Interviewer: The target is a bacterial protein containing an (S)-ureidoglycine aminohydrolase cupin domain, and the binder is a nanobody.

The target sequence is: MSYDPSIRVIKASEHDALPWERIPAPEGDPRPPEDEVVAFRSGDGRFSFGLWRRDAETGPMNLPYHEIAVIIEGEVEVTEEDGTVHRIGPGDVLITPKGSRATWRALSPVKKFWAVYKEA

The starting nanobody is: EVQLLESGGGEVQPGGSLRLSCAASGFTLSSYDMSWYRQAPGKQREWVSVIWSDGSIQYAESVKGRFTISRDNAKNTLYLQMSSLRAEDTAVYYCAKIESRRGPEGELYWGQGTLVTVKP

Modelled complex:
Amino acid sequence: MSYDPSIRVIKASEHDALPWERIPAPEGDPRPPEDEVVAFRSGDGRFSFGLWRRDAETGPMNLPYHEIAVIIEGEVEVTEEDGTVHRIGPGDVLITPKGSRATWRALSPVKKFWAVYKEA
Amino acid sequence: EVQLLESGGGEVQPGGSLRLSCAASGFTLSSYDMSWYRQAPGKQREWVSVIWSDGSIQYAESVKGRFTISRDNAKNTLYLQMSSLRAEDTAVYYCAKIESRRGPEGELYWGQGTLVTVKP
Repeated sequence: MSYDPSIRVIKASEHDALPWERIPAPEGDPRPPEDEVVAFRSGDGRFSFGLWRRDAETGPMNLPYHEIAVIIEGEVEVTEEDGTVHRIGPGDVLITPKGSRATWRALSPVKKFWAVYKEA
Repeated sequence: EVQLLESGGGEVQPGGSLRLSCAASGFTLSSYDMSWYRQAPGKQREWVSVIWSDGSIQYAESVKGRFTISRDNAKNTLYLQMSSLRAEDTAVYYCAKIESRRGPEGELYWGQGTLVTVKP
């Protein structure tokens, strides 16, 4: 592992040219593929930051890590177990502590900045 | 090895009922969030229902009041009781185990599906 202290900037106008990694659904899974860019990963692998995008889909959401995300494009409804609905659009911050249970209903394709912390 | 085996599909008249089963092996079903999805011919797979590991339940709006998800922990089996069936419920139904990875929702393990046909 190497540490690079150089300052990096990802301009909003540059997103389409980033080295997006296509993460396909497993064979037989019809969900849209995800695209992801990992812009930073800590040496111990517990912290990472990047960008993510995927076409509209509705389904359950339960992350095994703490995540913050800023929606860059698209609109999403996140419905918690108790029925509370959060509407989230560009500029909004979504905070998803590990173990939060909700359904994700993307009203459009979504792009977000994400930062995650994974416990050991 | 994780396996999910759906059964109980078949042909039914409008207004009829069916119970789908999903026998799980290779893991303890009640320790995971479990869901049903369905895919009509020529359409994207859509989420139907989830039962969270703590037993709480959510449904897609299109099936609320007509479908009931449940599980039998002693038999390690997930169920979907469908009633008041309509032509638009015709689809292959998939049982899914939610496994967390990257992104807002984890990776899903799928069964092979069971076909439900609601006769016109």

What is the site like?

Designer: It spans several strands and loops, mixing prolines and aromatic residues with charged and polar ones. Both chains are numbered sequentially, without an antibody scheme. None of these nanobodies has been made or assayed; the structures and binding effects are all predictions.

Interviewer: What do D33Q in CDR1 and P104R in CDR3 do together?

Designer: This mutant is predicted to bind more weakly than the start. Neither nanobody can be placed reliably on the target, so contacts can't explain the loss or assign it to either mutation.

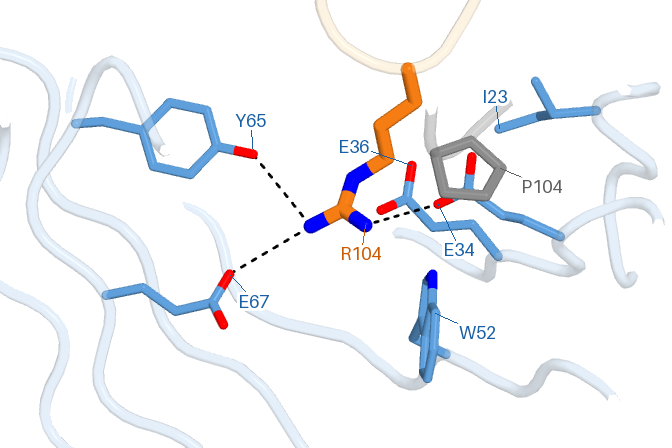
P104R near target Glu34, Glu36, Trp52 and Tyr65, with the old side chain gray, the new one orange and target residues blue. These views use one predicted model apiece and draw its polar contacts as dashes; only those that persist from model to model count as bonds in the text.

Interviewer: And D33Q alone?

Designer: Predicted binding is weaker, again with an uncertain pose. Replacing the short acid with a longer, neutral amide carries a cost even without P104R.

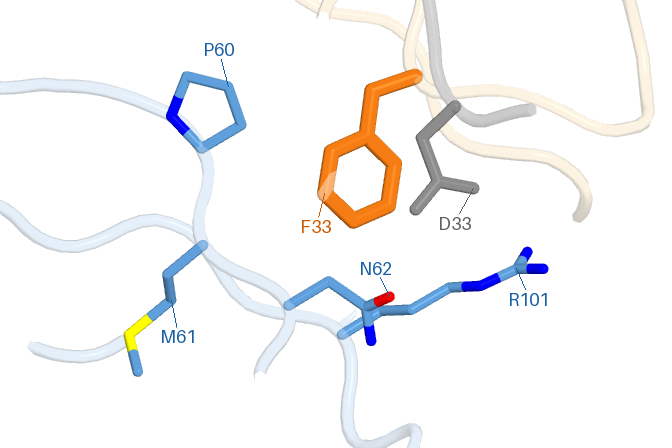
D33F with target Pro60, Met61, Asn62 and Arg101.

Interviewer: How does D33F compare with that D33Q mutant?

Designer: D33F is also predicted to bind worse than the start. An aromatic ring is no more an improvement on aspartate than the amide is, though neither has dependable contacts to show why.

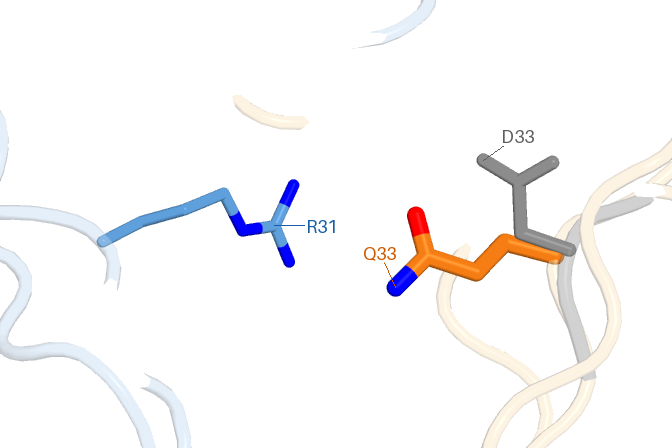
D33Q with target Arg31.

Interviewer: What about G106P in CDR3?

Designer: It is computed to be unfavorable. Proline may restrict a loop that needs glycine's freedom, but that is only an inference, since the pose is unresolved.

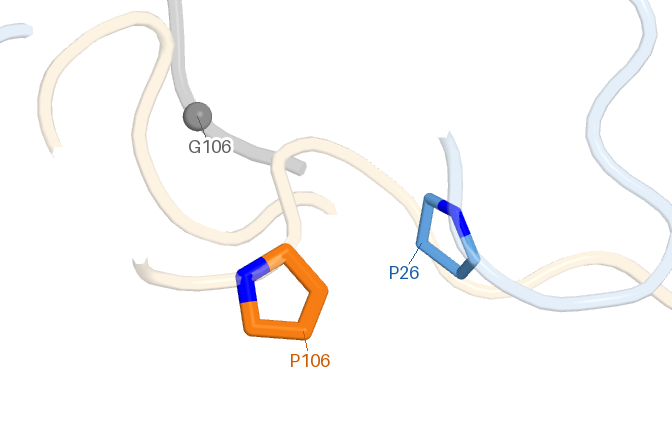
G106P with target Pro26.

Interviewer: Suppose CDR3 takes both R101W and G106E?

Designer: The pair is predicted to impair binding. It removes a positive charge, adds a negative one and brings in bulk, and without a reliable pose or single mutants I can't separate those effects.

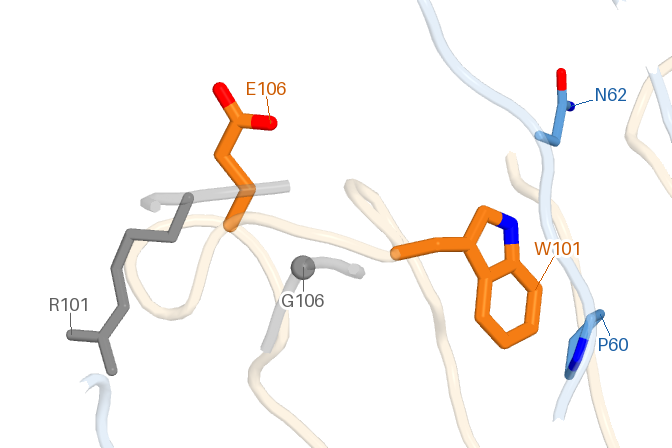
R101W and G106E with target Pro60 and Asn62.

Interviewer: How does W52M in the nanobody's CDR2 fare?

Designer: It is predicted to bind worse. Methionine is hydrophobic but lacks tryptophan's broad ring, which may matter, although the placement is too uncertain to say.

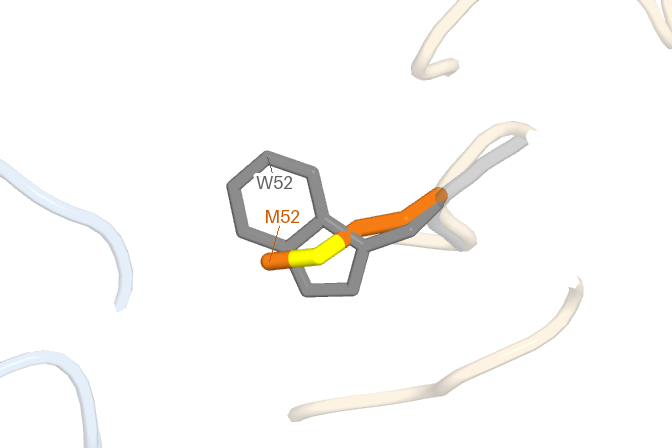
W52M, with no target residue close enough to be drawn.

Interviewer: And D33Y?

Designer: Predicted binding is weaker. Adding a hydroxyl to the ring doesn't make it a substitute for aspartate, and there are still no trustworthy contacts.

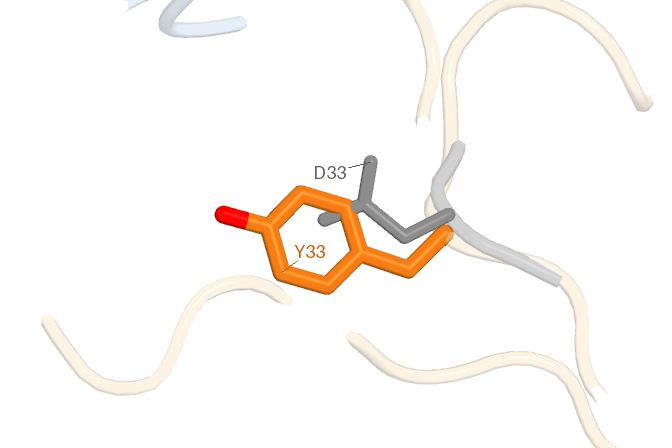
D33Y, with no target residue near enough to show.

Interviewer: What does W52H do?

Designer: It is computed to be unfavorable. Histidine's ring is smaller and more polar than tryptophan's, but no settled pose links that to the loss. The start remains the best design so far.

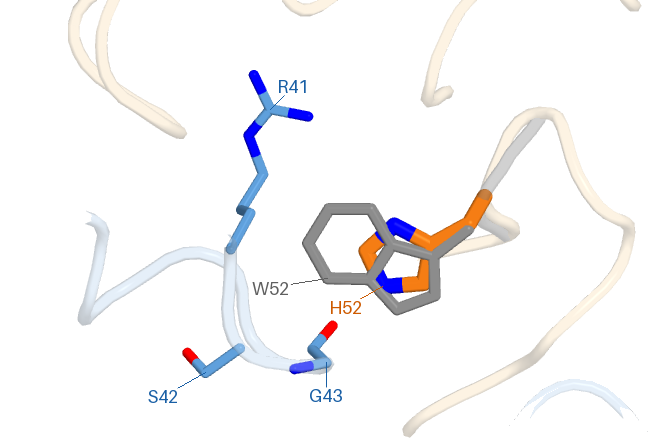
W52H with target Arg41, Ser42 and Gly43.

Interviewer: What about L108Y in CDR3?

Designer: This mutant is predicted to bind more tightly and becomes the best design so far. The leucine version has no clear placement, whereas Tyr108 rests against Arg31 in a target loop. An aromatic face suits arginine's flat, positively charged group, which may help anchor CDR3.

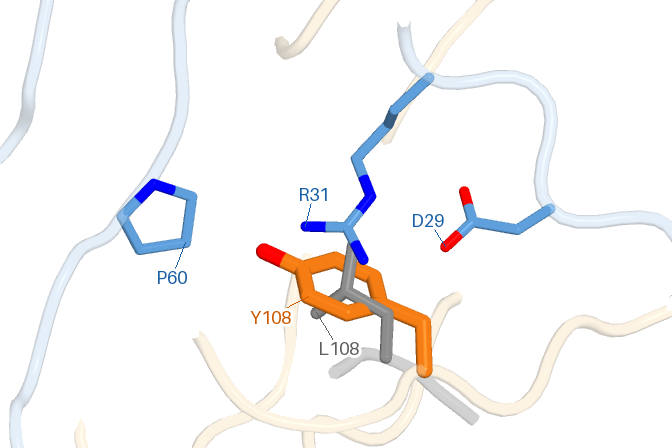
L108Y with target Asp29, Arg31 and Pro60.

Interviewer: And E107Y next door?

Designer: It is predicted to improve binding, so it is kept alongside L108Y. The nanobody's Glu107 lies against target Pro26, while Tyr107 covers Pro24, Ala25 and Pro26. That nonpolar stretch of loop probably suits a ring better than a carboxylate.

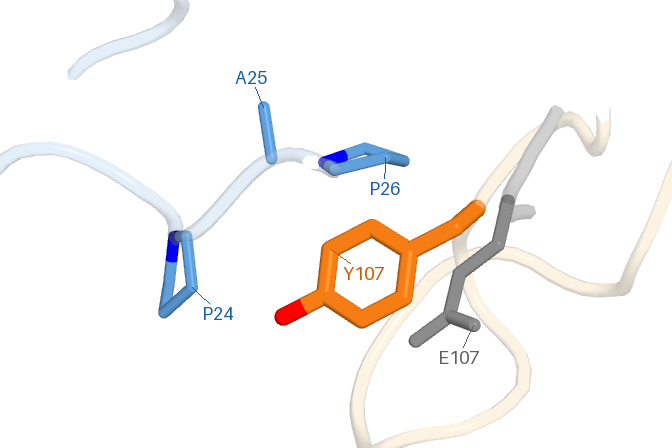
E107Y with target Pro24, Ala25 and Pro26.

Interviewer: From there, what does Y108T do?

Designer: Predicted binding is far weaker than for the best design so far. The ring against target Arg31 is gone, and the pose becomes uncertain. Threonine is probably too small to supply that surface.

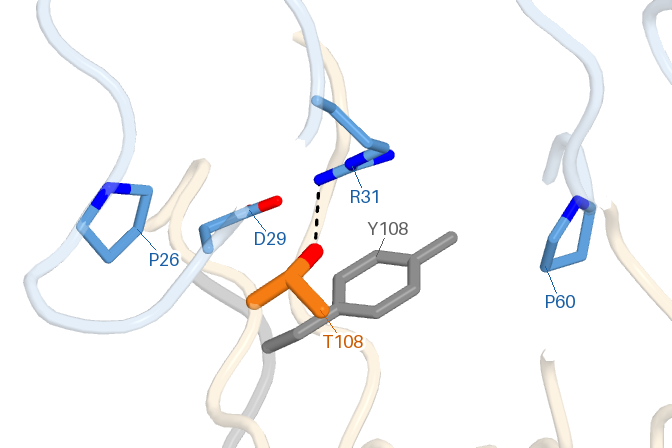
Y108T with target Pro26, Asp29, Arg31 and Pro60.

Interviewer: How about W52S?

Designer: That mutant is predicted to bind much worse. The nanobody's Trp52 nestles against target Pro60, Met61, Asn62, Arg101 and Ala102, bridging two stretches of the chain. Serine presumably can't span them, and the complex is no longer well defined.

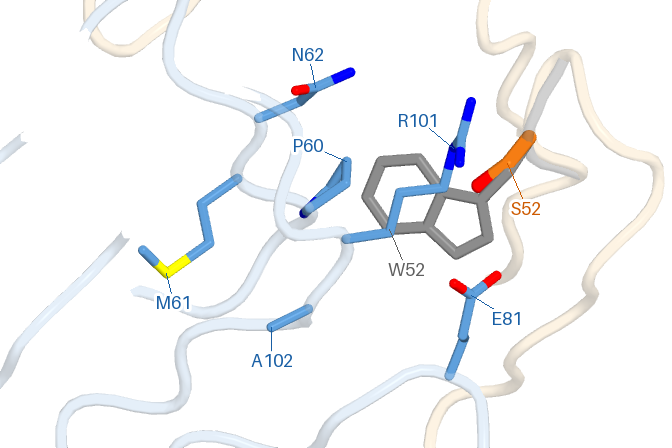
W52S with target Pro60, Met61, Asn62, Glu81, Arg101 and Ala102.

Interviewer: What happens with D33E?

Designer: It is computed to be strongly unfavorable. The nanobody's Asp33 hydrogen-bonds to target Asn62, while the glutamate mutant has no dependable pose. The charge is unchanged, so I infer that reach and geometry matter: an extra methylene may misplace the carboxylate.

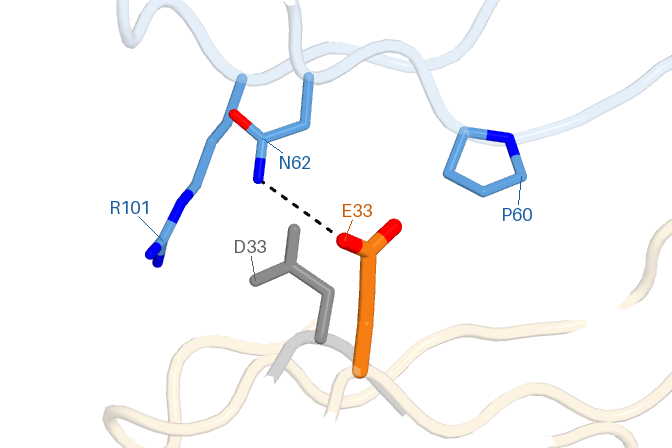
D33E with target Pro60, Asn62 and Arg101.

Interviewer: And Y108Q?

Designer: It is predicted to impair binding severely. Tyrosine's contact with target Arg31 gives way to an unresolved interface. Glutamine reaches farther than threonine, and leucine is hydrophobic, yet all fall short of tyrosine, which suggests the aromatic ring matters.

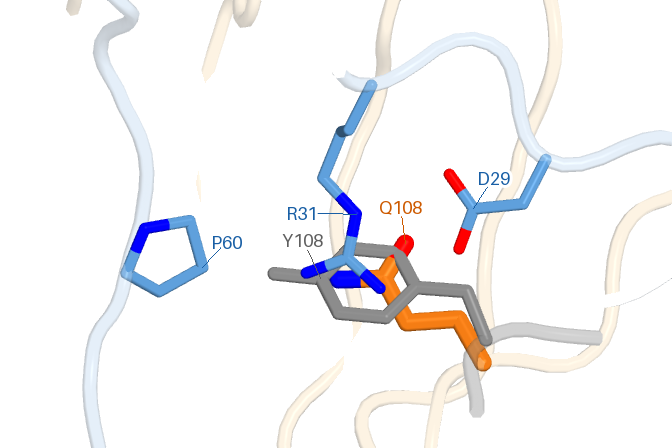
Y108Q with target Asp29, Arg31 and Pro60.

Interviewer: What about I98F in CDR3?

Designer: The mutant is predicted to bind far more weakly. The nanobody's Ile98 sits against target Pro60, and with phenylalanine the placement becomes unreliable. The larger, rigid ring may crowd a space that isoleucine already fills.

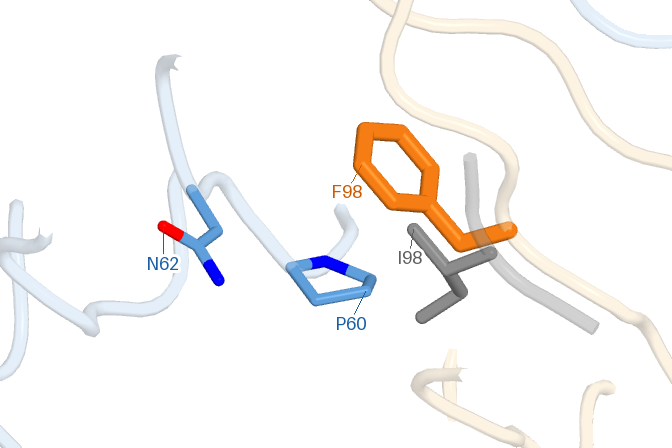
I98F with target Pro60 and Asn62.

Interviewer: How does E105S, in the same loop, fare?

Designer: Predicted binding is much stronger, and the mutation joins both tyrosines in the best design so far. The nanobody's Glu105 has no consistent partner, whereas Ser105 hydrogen-bonds to Glu34 on a target strand. A small hydroxyl can donate a bond to that carboxylate, which another glutamate would likely repel.

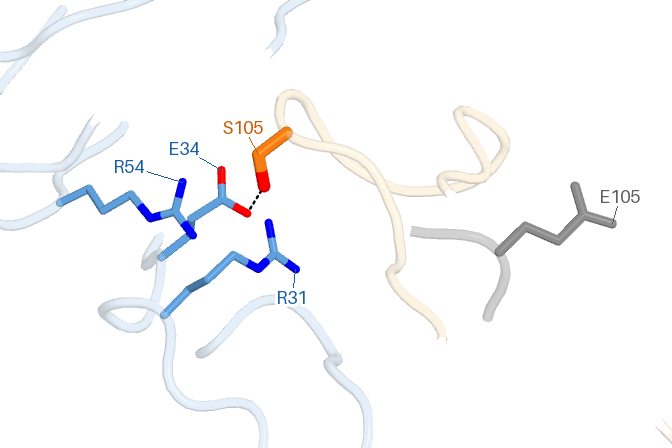
E105S with target Arg31, Glu34 and Arg54.

Interviewer: What do S56G and I57T do together in CDR2?

Designer: This mutant is predicted to bind better, so both are carried forward. The nanobody's Ser56 hydrogen-bonds to target Glu81, and Ile57 makes no lasting contact. Afterward, Gly56 and Thr57 each just graze Glu81. Those contacts don't explain the gain, and neither mutation can be credited alone.

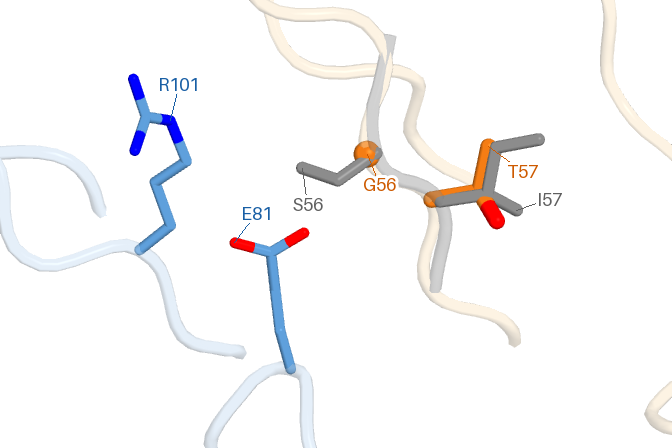
S56G and I57T with target Glu81 and Arg101.

Interviewer: And W52K?

Designer: It is computed to be highly unfavorable. Here the nanobody's Trp52 touches target Glu81 as well as the patch from Pro60 to Asn62, Arg101 and Ala102. Lysine leaves the pose in doubt. Its charge may sit poorly near target Arg101, but what it shares with methionine, histidine and serine is the lack of a large ring.

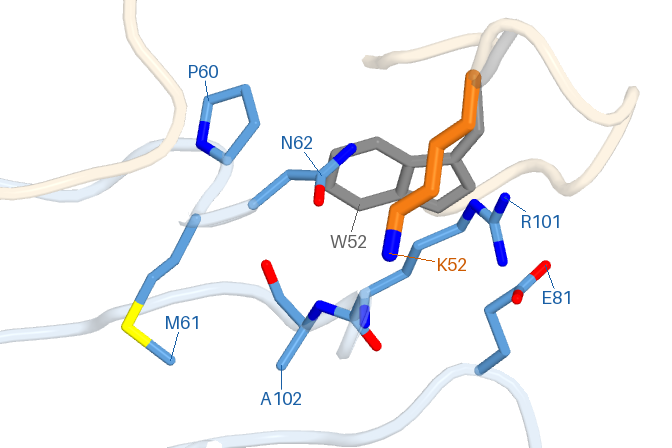
W52K with target Pro60, Met61, Asn62, Glu81, Arg101 and Ala102.

Interviewer: What about R102K in CDR3?

Designer: Predicted binding is about the same, so arginine stays. The nanobody's Arg102 lies against target Glu36 and forms a salt bridge with it, but is also close to the positive target residues Arg41 and Lys118. Lysine holds no persistent contact. Losing the attraction and the repulsion together may roughly cancel.

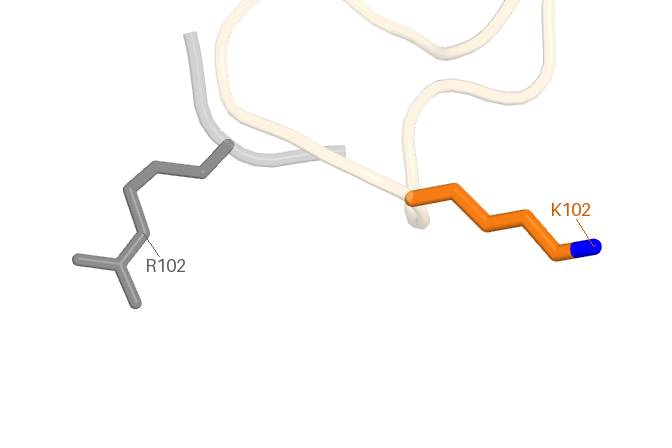
R102K, with no target residue close enough to be drawn.

Interviewer: Which design comes out best overall?

Designer: The one carrying S56G, I57T, E105S, E107Y and L108Y. It is predicted to bind far more tightly than the start, and its interface is modelled with confidence.

Its sequence is: EVQLLESGGGEVQPGGSLRLSCAASGFTLSSYDMSWYRQAPGKQREWVSVIWSDGGTQYAESVKGRFTISRDNAKNTLYLQMSSLRAEDTAVYYCAKIESRRGPSGYYYWGQGTLVTVKP

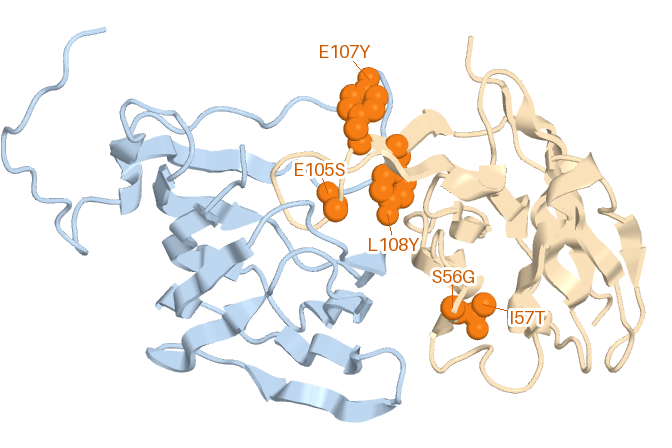
The whole final complex, with the target pale blue, the nanobody pale orange and the side chains that differ from the start as orange spheres.

Interviewer: So what does this target want from a binder?

Designer: Around target Pro60 and Asn62, the predictions favor a closely fitted group of nanobody residues: a broad tryptophan at 52, a short, hydrogen-bonding aspartate at 33 and a branched isoleucine at 98. Nearby, glycine at 56 and threonine at 57 are favored as a pair.

Farther along CDR3, they favor tyrosine at 107 against target Ala25 and Pro26, tyrosine at 108 against target Arg31, and a small serine at 105, which in the final model hydrogen-bonds to both Arg31 and Glu34. The backbone of the nanobody's Gly106 also bonds to that arginine.

Other modelled contacts are unprobed by mutation. Framework Tyr37, Arg45 and Trp110 meet the target loop at Pro30 and Arg31, framework Trp47 covers target Thr58 to Pro60, and Asp54 in CDR2 forms a salt bridge with target Arg101.

On the nanobody, the predictions argue against giving up the large ring at 52 or the tyrosine at 108, enlarging 33 or 98, or placing glutamate at 105 or proline at 106. Position 102 appears more tolerant, accepting arginine or lysine.